The target was a bacterial ChrR-like cupin domain-containing protein.

Target sequence: MTNTTQPTTDTTHTTHSTDAAAPAGGQVPGYAWAAVQDAPARTLFPGIRLRSLWSGENGATAHVVEMDPGACWEGIDVHEPGPEEVFVVSGVFNDGERDYPAGTFLHAPAGSSHIPQTTTGCTIFVFYPEG

Starting minibinder sequence: QSMEELLEALIKVYEEFAEEARKAKPEEFPEIKSKFRKKLNDLYLKMRRKNPSREEEKKFIKLHNELFEEMKELVKELEQ

Backbone model:
Amino acid sequence: MTNTTQPTTDTTHTTHSTDAAAPAGGQVPGYAWAAVQDAPARTLFPGIRLRSLWSGENGATAHVVEMDPGACWEGIDVHEPGPEEVFVVSGVFNDGERDYPAGTFLHAPAGSSHIPQTTTGCTIFVFYPEG
Amino acid sequence: QSMEELLEALIKVYEEFAEEARKAKPEEFPEIKSKFRKKLNDLYLKMRRKNPSREEEKKFIKLHNELFEEMKELVKELEQ
């Protein structure tokens, strides 16, 4: 079969060049994607907003957290039931002890804790592989 | 400082906060809350450095977060 019958839409022609225009929370065969600017914000604390990007069938979730300058979590944040993966997108994130500039990845083991805060403001990506 | 002393210290920090807040003008509350948060952060770091048992850690975190909620409620009451 020389004409493999692959649809013209399943290949490299539609790869990443259109991600910026993709609708928030959309899903196509094989991919799920969301644009941060289109994800609804929920205020967690004064100066701290969460935008949910994706939820998986196994309970995994992905979010962006936006923190204004001077924002601080209201209490100790405990990572349960599972670990938390963090990537600092912009600004400087502080866990109560250390500053992490943009471009930093953190793995927080299940059961660990921190007090998220920032002097400068920051945006972080947060992934909960087990919810 | 023992874990029990850290728990007592959490309570004393809240008591100091409440005393200051009741004497203060509402425009001073942000600075007083900032002081409270810094003292609580210091106690949290001390707790972590003691490598407490899981049960001791949960007890500290529970009390810490309860006192934070009490601070918020007190400020709300005083601003009325």

All structures and outcomes described here were predicted by computer, and none was confirmed by experiment.

The first design, L45Y/K58R, was predicted to be very harmful relative to its parent, the starting sequence. On binder helix 2, Leu45 had rested against target Glu97, and tyrosine extended that contact to Gly96 and Ile115. On helix 3, Arg58 formed a salt bridge with target Glu80, which lysine had only grazed. However, binder Phe60, His64 and Lys72 all lost packing, suggesting that the larger side chains gained their contacts at the expense of the overall fit.

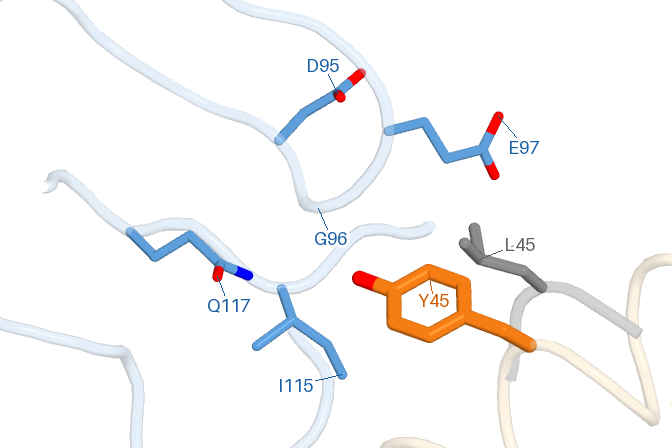
L45Y near target Gly96, Glu97 and Ile115, with the old side chain in gray, the new one in orange and target residues in blue. Here and below, any dashes link polar atoms that lie close in one sampled model; the text follows the consensus of the predictions, so the two can differ.

With K33F, the modelled interaction got stronger, and this design became the parent. Neither lysine nor phenylalanine at this helix 2 position touched the target consistently, so direct contacts did not explain the gain.

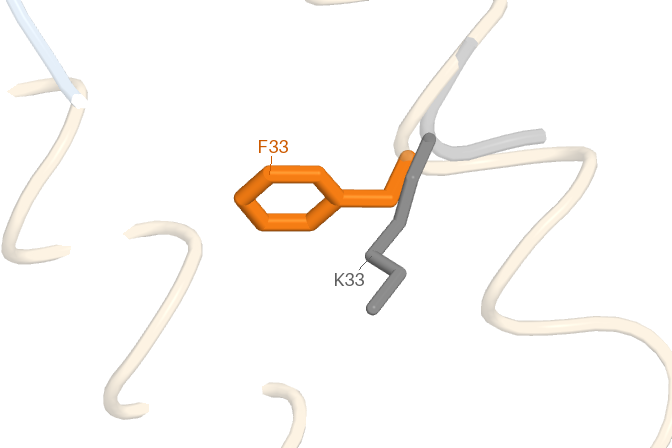
K33F, with no target residue near enough to be drawn.

N65L/F68Y was computed to be highly unfavorable, and the binder could not be placed reliably. In the parent's helix 3, Asn65 lay against target Gly75 and Ile76 and hydrogen-bonded to the Ile76 backbone, while Phe68 covered target Glu74 and Gly75. A leucine side chain cannot make that bond, and tyrosine adds a polar hydroxyl to the ring. Either change could have been responsible.

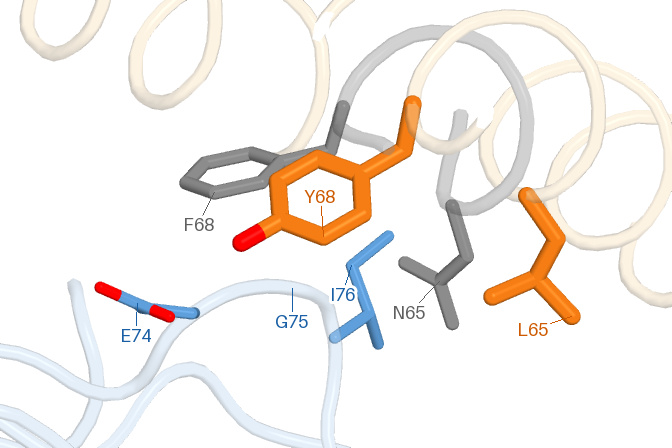
N65L/F68Y laid onto the parent's pose, beside target Glu74, Gly75 and Ile76.

R54L/F68Q made the modelled interaction much weaker and left the binding position uncertain. Both mutations were in helix 3, where Arg54 had only brushed target Gly111. Replacing the ring that lay on target Glu74 and Gly75 with a polar amide seemed the likelier cause, though the pair could not establish that.

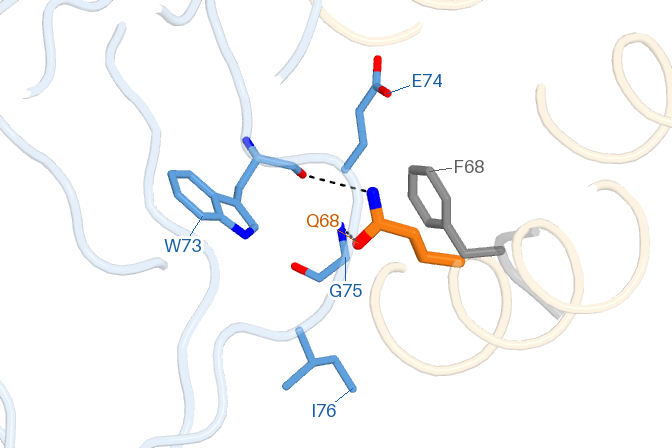
F68Q with the target loop from Trp73 to Ile76.

R48I was predicted to be harmless but no improvement, so the parent was kept. Arg48 on binder helix 2 had formed a salt bridge with target Glu97, whereas isoleucine just reached target Ser113. The bridge therefore appeared dispensable, as can happen when water solvates the separate charges about as well as they stabilize each other.

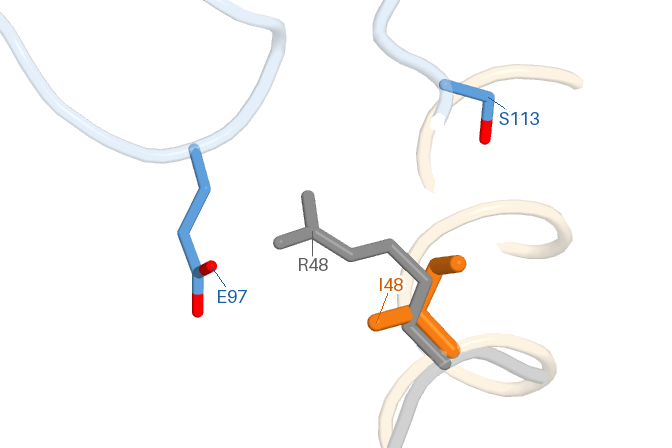
R48I near target Glu97 and Ser113.

I32V/L40F, in helix 2, was computed to be strongly unfavorable and gave no dependable arrangement of the complex. Neither original residue had a stable contact with the target, so the contacts offered no explanation. Shrinking one hydrophobic side chain and enlarging another may have disturbed the packing of the binder's own helices.

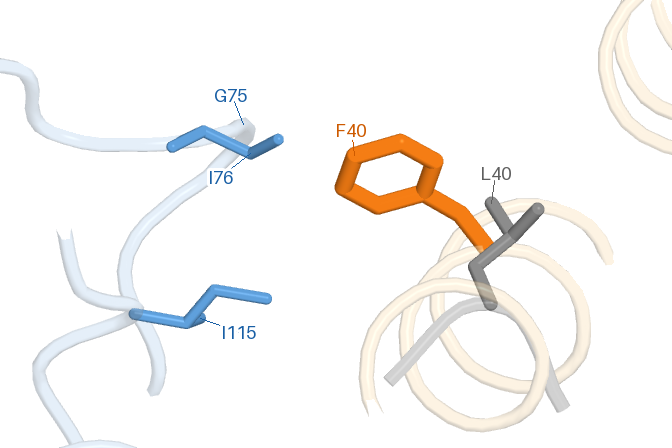
L40F with target Gly75, Ile76 and Ile115.

The modelled interaction got far weaker with L45E/R48N, and the binder's placement became doubtful. Binder Leu45 and Arg48 had both engaged target Glu97, through packing and charge pairing respectively. The mutations put a negative charge beside that glutamate while removing a positive one. Since losing arginine had been tolerated in R48I, repulsion from Glu45 was plausible, although Asn48 could also have contributed.

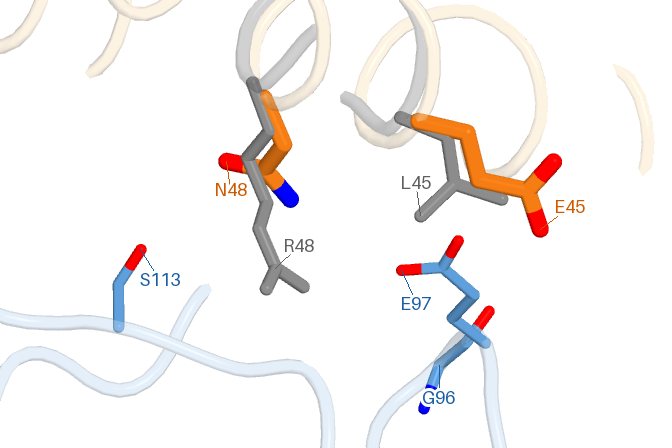
L45E/R48N overlaid on the parent's pose, near target Gly96, Glu97 and Ser113.

R48K/H64Y was predicted to be harmful. Binder Lys48 kept the salt bridge to target Glu97, and Tyr64 on helix 3 lay against target Gly75 and Ile76 as histidine had. The losses were elsewhere: binder Asn41 gave up its hydrogen bonds to target Gln117 and the Gly96 backbone, and binder Tyr44 no longer packed against target His114. Perhaps the larger ring at position 64 shifted how the binder sat.

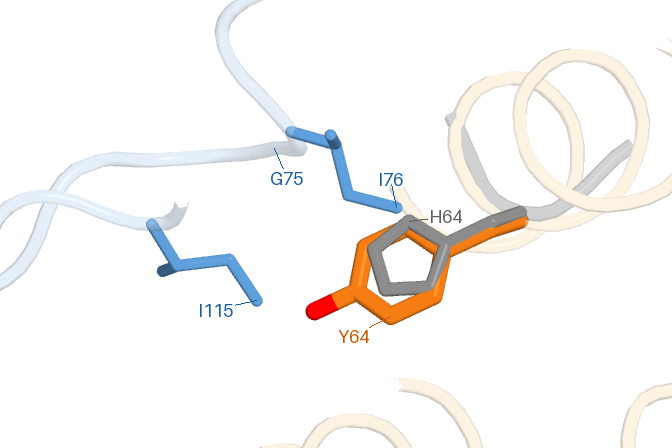
H64Y beside target Gly75, Ile76 and Ile115.

For N41S/N65M, the computed effect was very unfavorable, with no trustworthy bound structure. On helix 2, Asn41 had touched target Ile115 and hydrogen-bonded to Gly96 and Gln117, which the shorter serine might not reach. Methionine at binder position 65 could not reproduce the amide's bond to the target Ile76 backbone. That loss was shared with N65L/F68Y, but neither design isolated it.

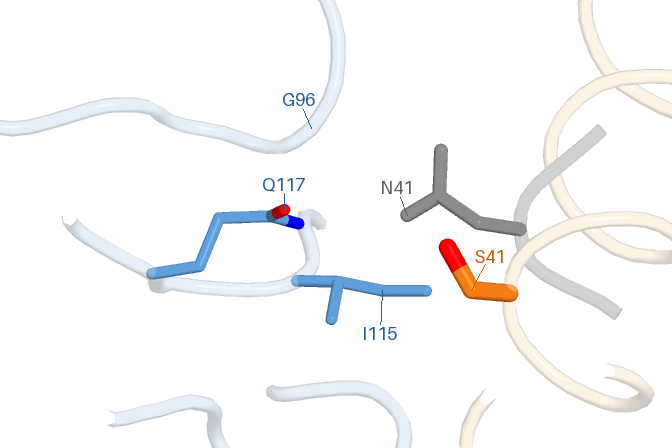
N41S near target Gly96, Ile115 and Gln117.

R54P/F60N greatly weakened the modelled interaction. Binder position 54 lost its faint contact with target Gly111, and position 60 lost its packing against target Ile76. Binder Phe33 reached target Glu74 and binder Arg48 bonded to the target Ser113 backbone, but the binder lost Tyr44's bond to that backbone and the hydrogen bonds of Asn41. Proline restricts the main chain and asparagine offers little hydrophobic surface, so either might have unsettled helix 3.

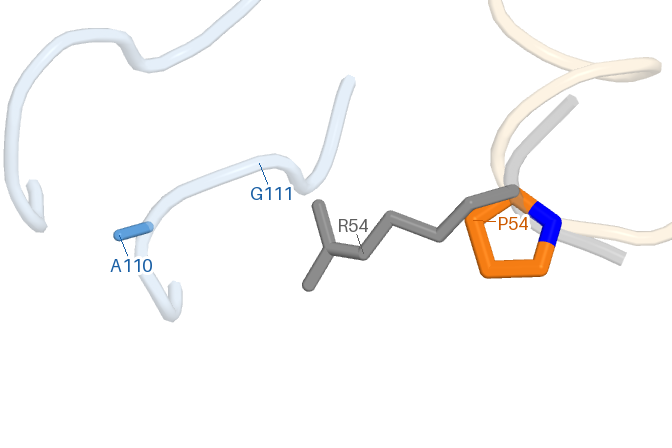
R54P near target Ala110 and Gly111.

R37W/Y44S, in helix 2, was predicted to be severely harmful, leaving the binder without a well-defined position. Arg37 had leaned on target Cys72. Tyr44 had nestled among target Ile76, Ser113, His114 and Ile115, hydrogen-bonding to the Ser113 side chain and the backbones of Ser113 and His114. Serine retains a hydroxyl but lacks the ring's reach and surface, a likely cost whatever the bulky tryptophan did.

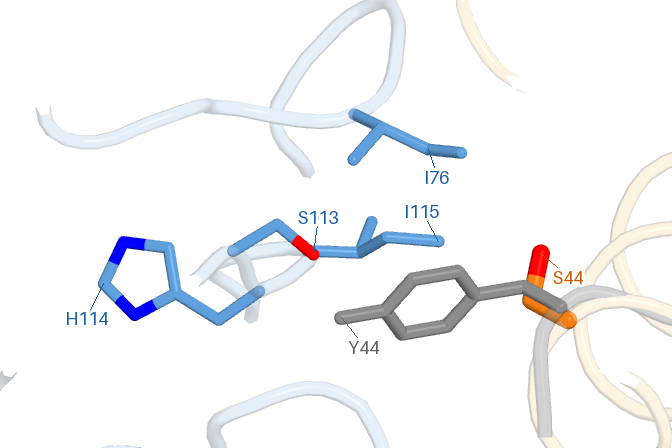
Y44S laid onto the parent's pose, with target Ile76, Ser113, His114 and Ile115.

N41L/Y44F was computed to be highly unfavorable, and no convincing complex emerged. Both mutations roughly preserved size while removing the polar groups that had bonded to target Gly96, Gln117, Ser113 and His114. Shape alone thus seemed insufficient here, possibly because covering polar target atoms without giving them a partner is costly. The share due to each mutation remained unknown.

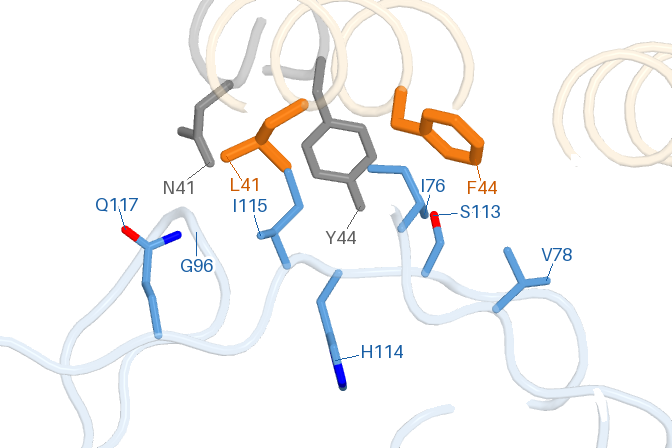
N41L/Y44F among target Ile76, Gly96, Ser113, His114, Ile115 and Gln117.

L45I left the modelled interaction essentially unchanged and was not carried forward. Isoleucine rested on target Glu97 just as leucine had, suggesting that a medium-sized aliphatic side chain suited this spot regardless of where it branched.

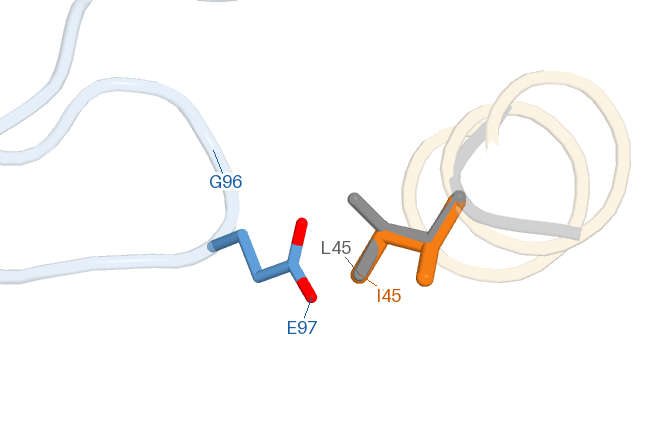
L45I beside target Gly96 and Glu97.

K72N, in helix 3, was predicted to be very harmful. Lysine had both lain against target Glu74 and paired with its charge, whereas the shorter, neutral asparagine made only a hydrogen bond to it. The salt bridge from binder Arg49 to target Glu97 also disappeared. Unlike position 48, position 72 appeared to need a long, positive side chain.

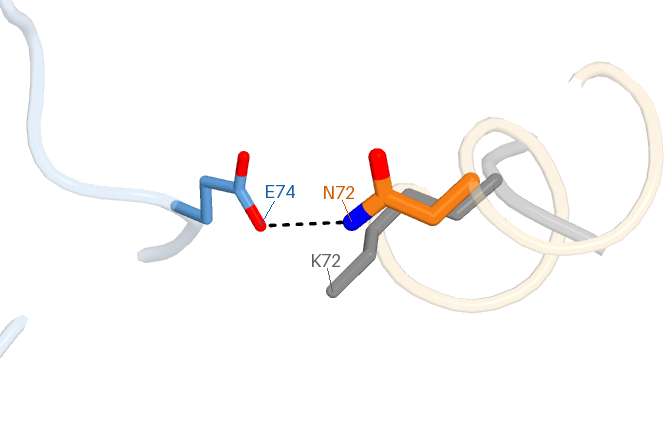
K72N beside target Glu74.

With N65W, the modelled interaction got much weaker, and the binder's location was unresolved. Tryptophan was probably too large to sit against target Gly75 and Ile76 and keep the backbone hydrogen bond. Together with the leucine and methionine designs, this single mutation pointed to a need for a compact, polar side chain there.

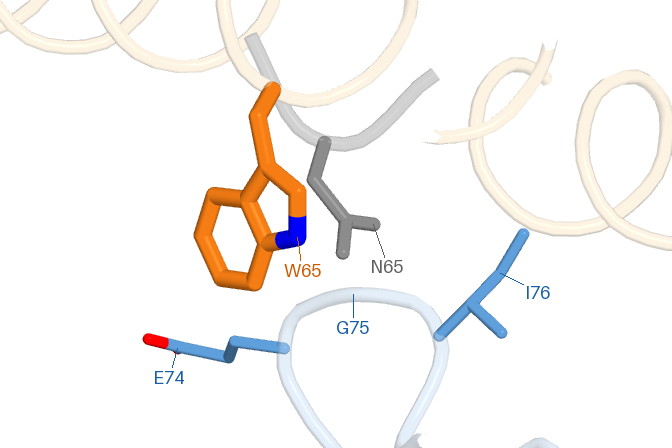
N65W overlaid on the parent's pose, with target Glu74, Gly75 and Ile76.

F68N was computed to be strongly unfavorable and yielded no reliable binding geometry. Phenylalanine had covered target Glu74 and Gly75, where the glutamate's methylene groups and the bare glycine backbone offer a packing surface. A small polar amide presumably covered it poorly, which also fitted the design containing F68Q.

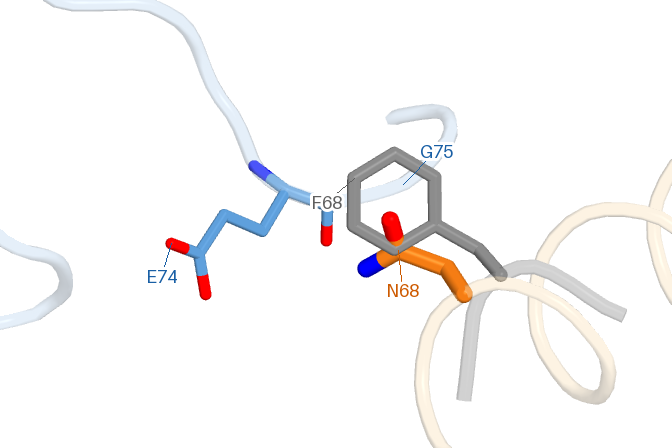
F68N near target Glu74 and Gly75.

The predicted effect of N41E/H64S was about neutral, and the parent stayed. Binder Glu41 kept the contact with target Ile115 and the hydrogen bond to Gln117 but lost the bond to Gly96. Binder Ser64 only skimmed target Ile76, where histidine had covered Gly75 and Ile76. Packing of binder Tyr44 on target His114 and binder Phe60 on target Ile76 also went, as did binder Arg49's salt bridge. These contacts were apparently expendable, unless one mutation compensated for the other.

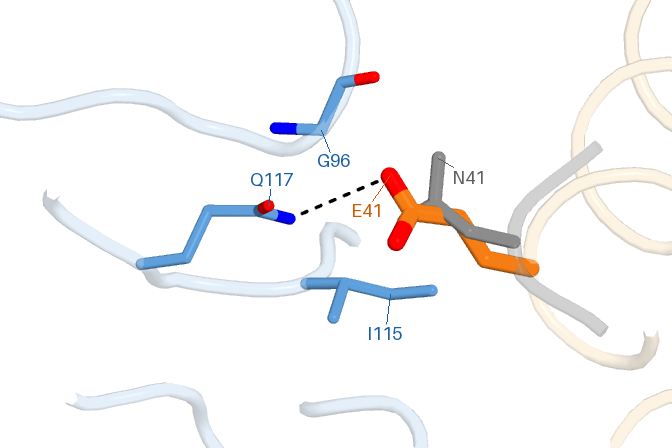
N41E near target Gly96, Ile115 and Gln117.

P26K/F68I was predicted to be helpful, and both mutations were kept. Position 26, in binder helix 2, had no consistent target contact before or after, while Ile68 retained nonpolar packing against target Glu74 but not Gly75. Binder Phe33 now met target Glu74, and binder Arg48 bonded to the target Ser113 backbone, although the binder's Asn41 hydrogen bonds and Arg49 salt bridge were lost. The smaller isoleucine may have let the binder settle differently, but neither mutation could be credited alone.

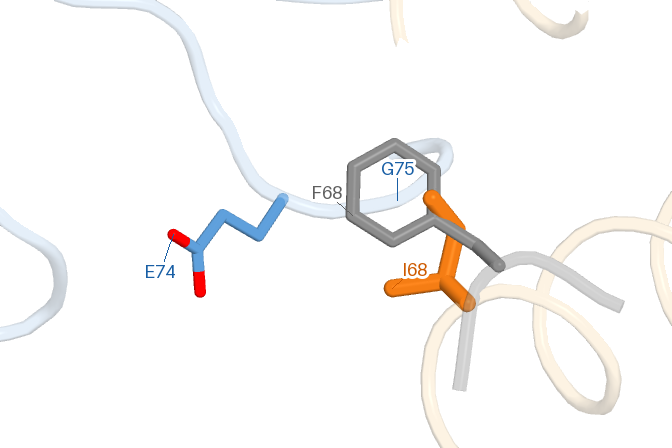
F68I beside target Glu74 and Gly75.

The best design overall carried P26K/K33F/F68I. Its interface was predicted with confidence, and its modelled interaction was far stronger than that of the starting design.

Final sequence: QSMEELLEALIKVYEEFAEEARKAKKEEFPEIFSKFRKKLNDLYLKMRRKNPSREEEKKFIKLHNELIEEMKELVKELEQ

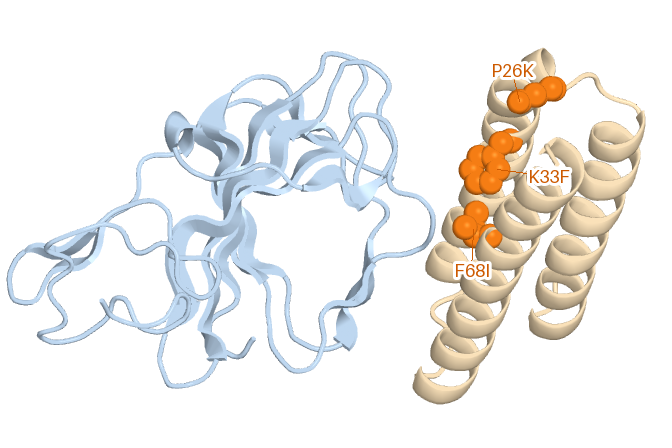
The whole final complex, with the target in pale blue, the binder in pale orange and the P26K/K33F/F68I side chains as orange spheres.

The predictions favored a binder whose helices 2 and 3 combined close packing with hydrogen bonds to the target's backbone. Binder Tyr44 supplied a ring against target Ile76 and Ile115 and a hydroxyl for Ser113, though it was only ever mutated alongside another residue. Binder Asn65 supplied a compact amide for the target Ile76 backbone. Around target Glu74, the favored binder residues were a positive Lys72, a hydrophobic phenylalanine or isoleucine at 68, and Phe33. Leucine or isoleucine at binder position 45 suited target Glu97, while salt bridges to that glutamate seemed optional, and binder positions 41, 48 and 64 allowed some variation.

The predictions argued against bulk at binder position 65, a polar amide at 68 and a short, neutral residue at 72. Less certainly, because the mutations came in pairs, they also argued against removing the ring or hydroxyl of Tyr44, placing an acidic or aromatic residue at 45, and resizing the hydrophobic residues at 32 and 40.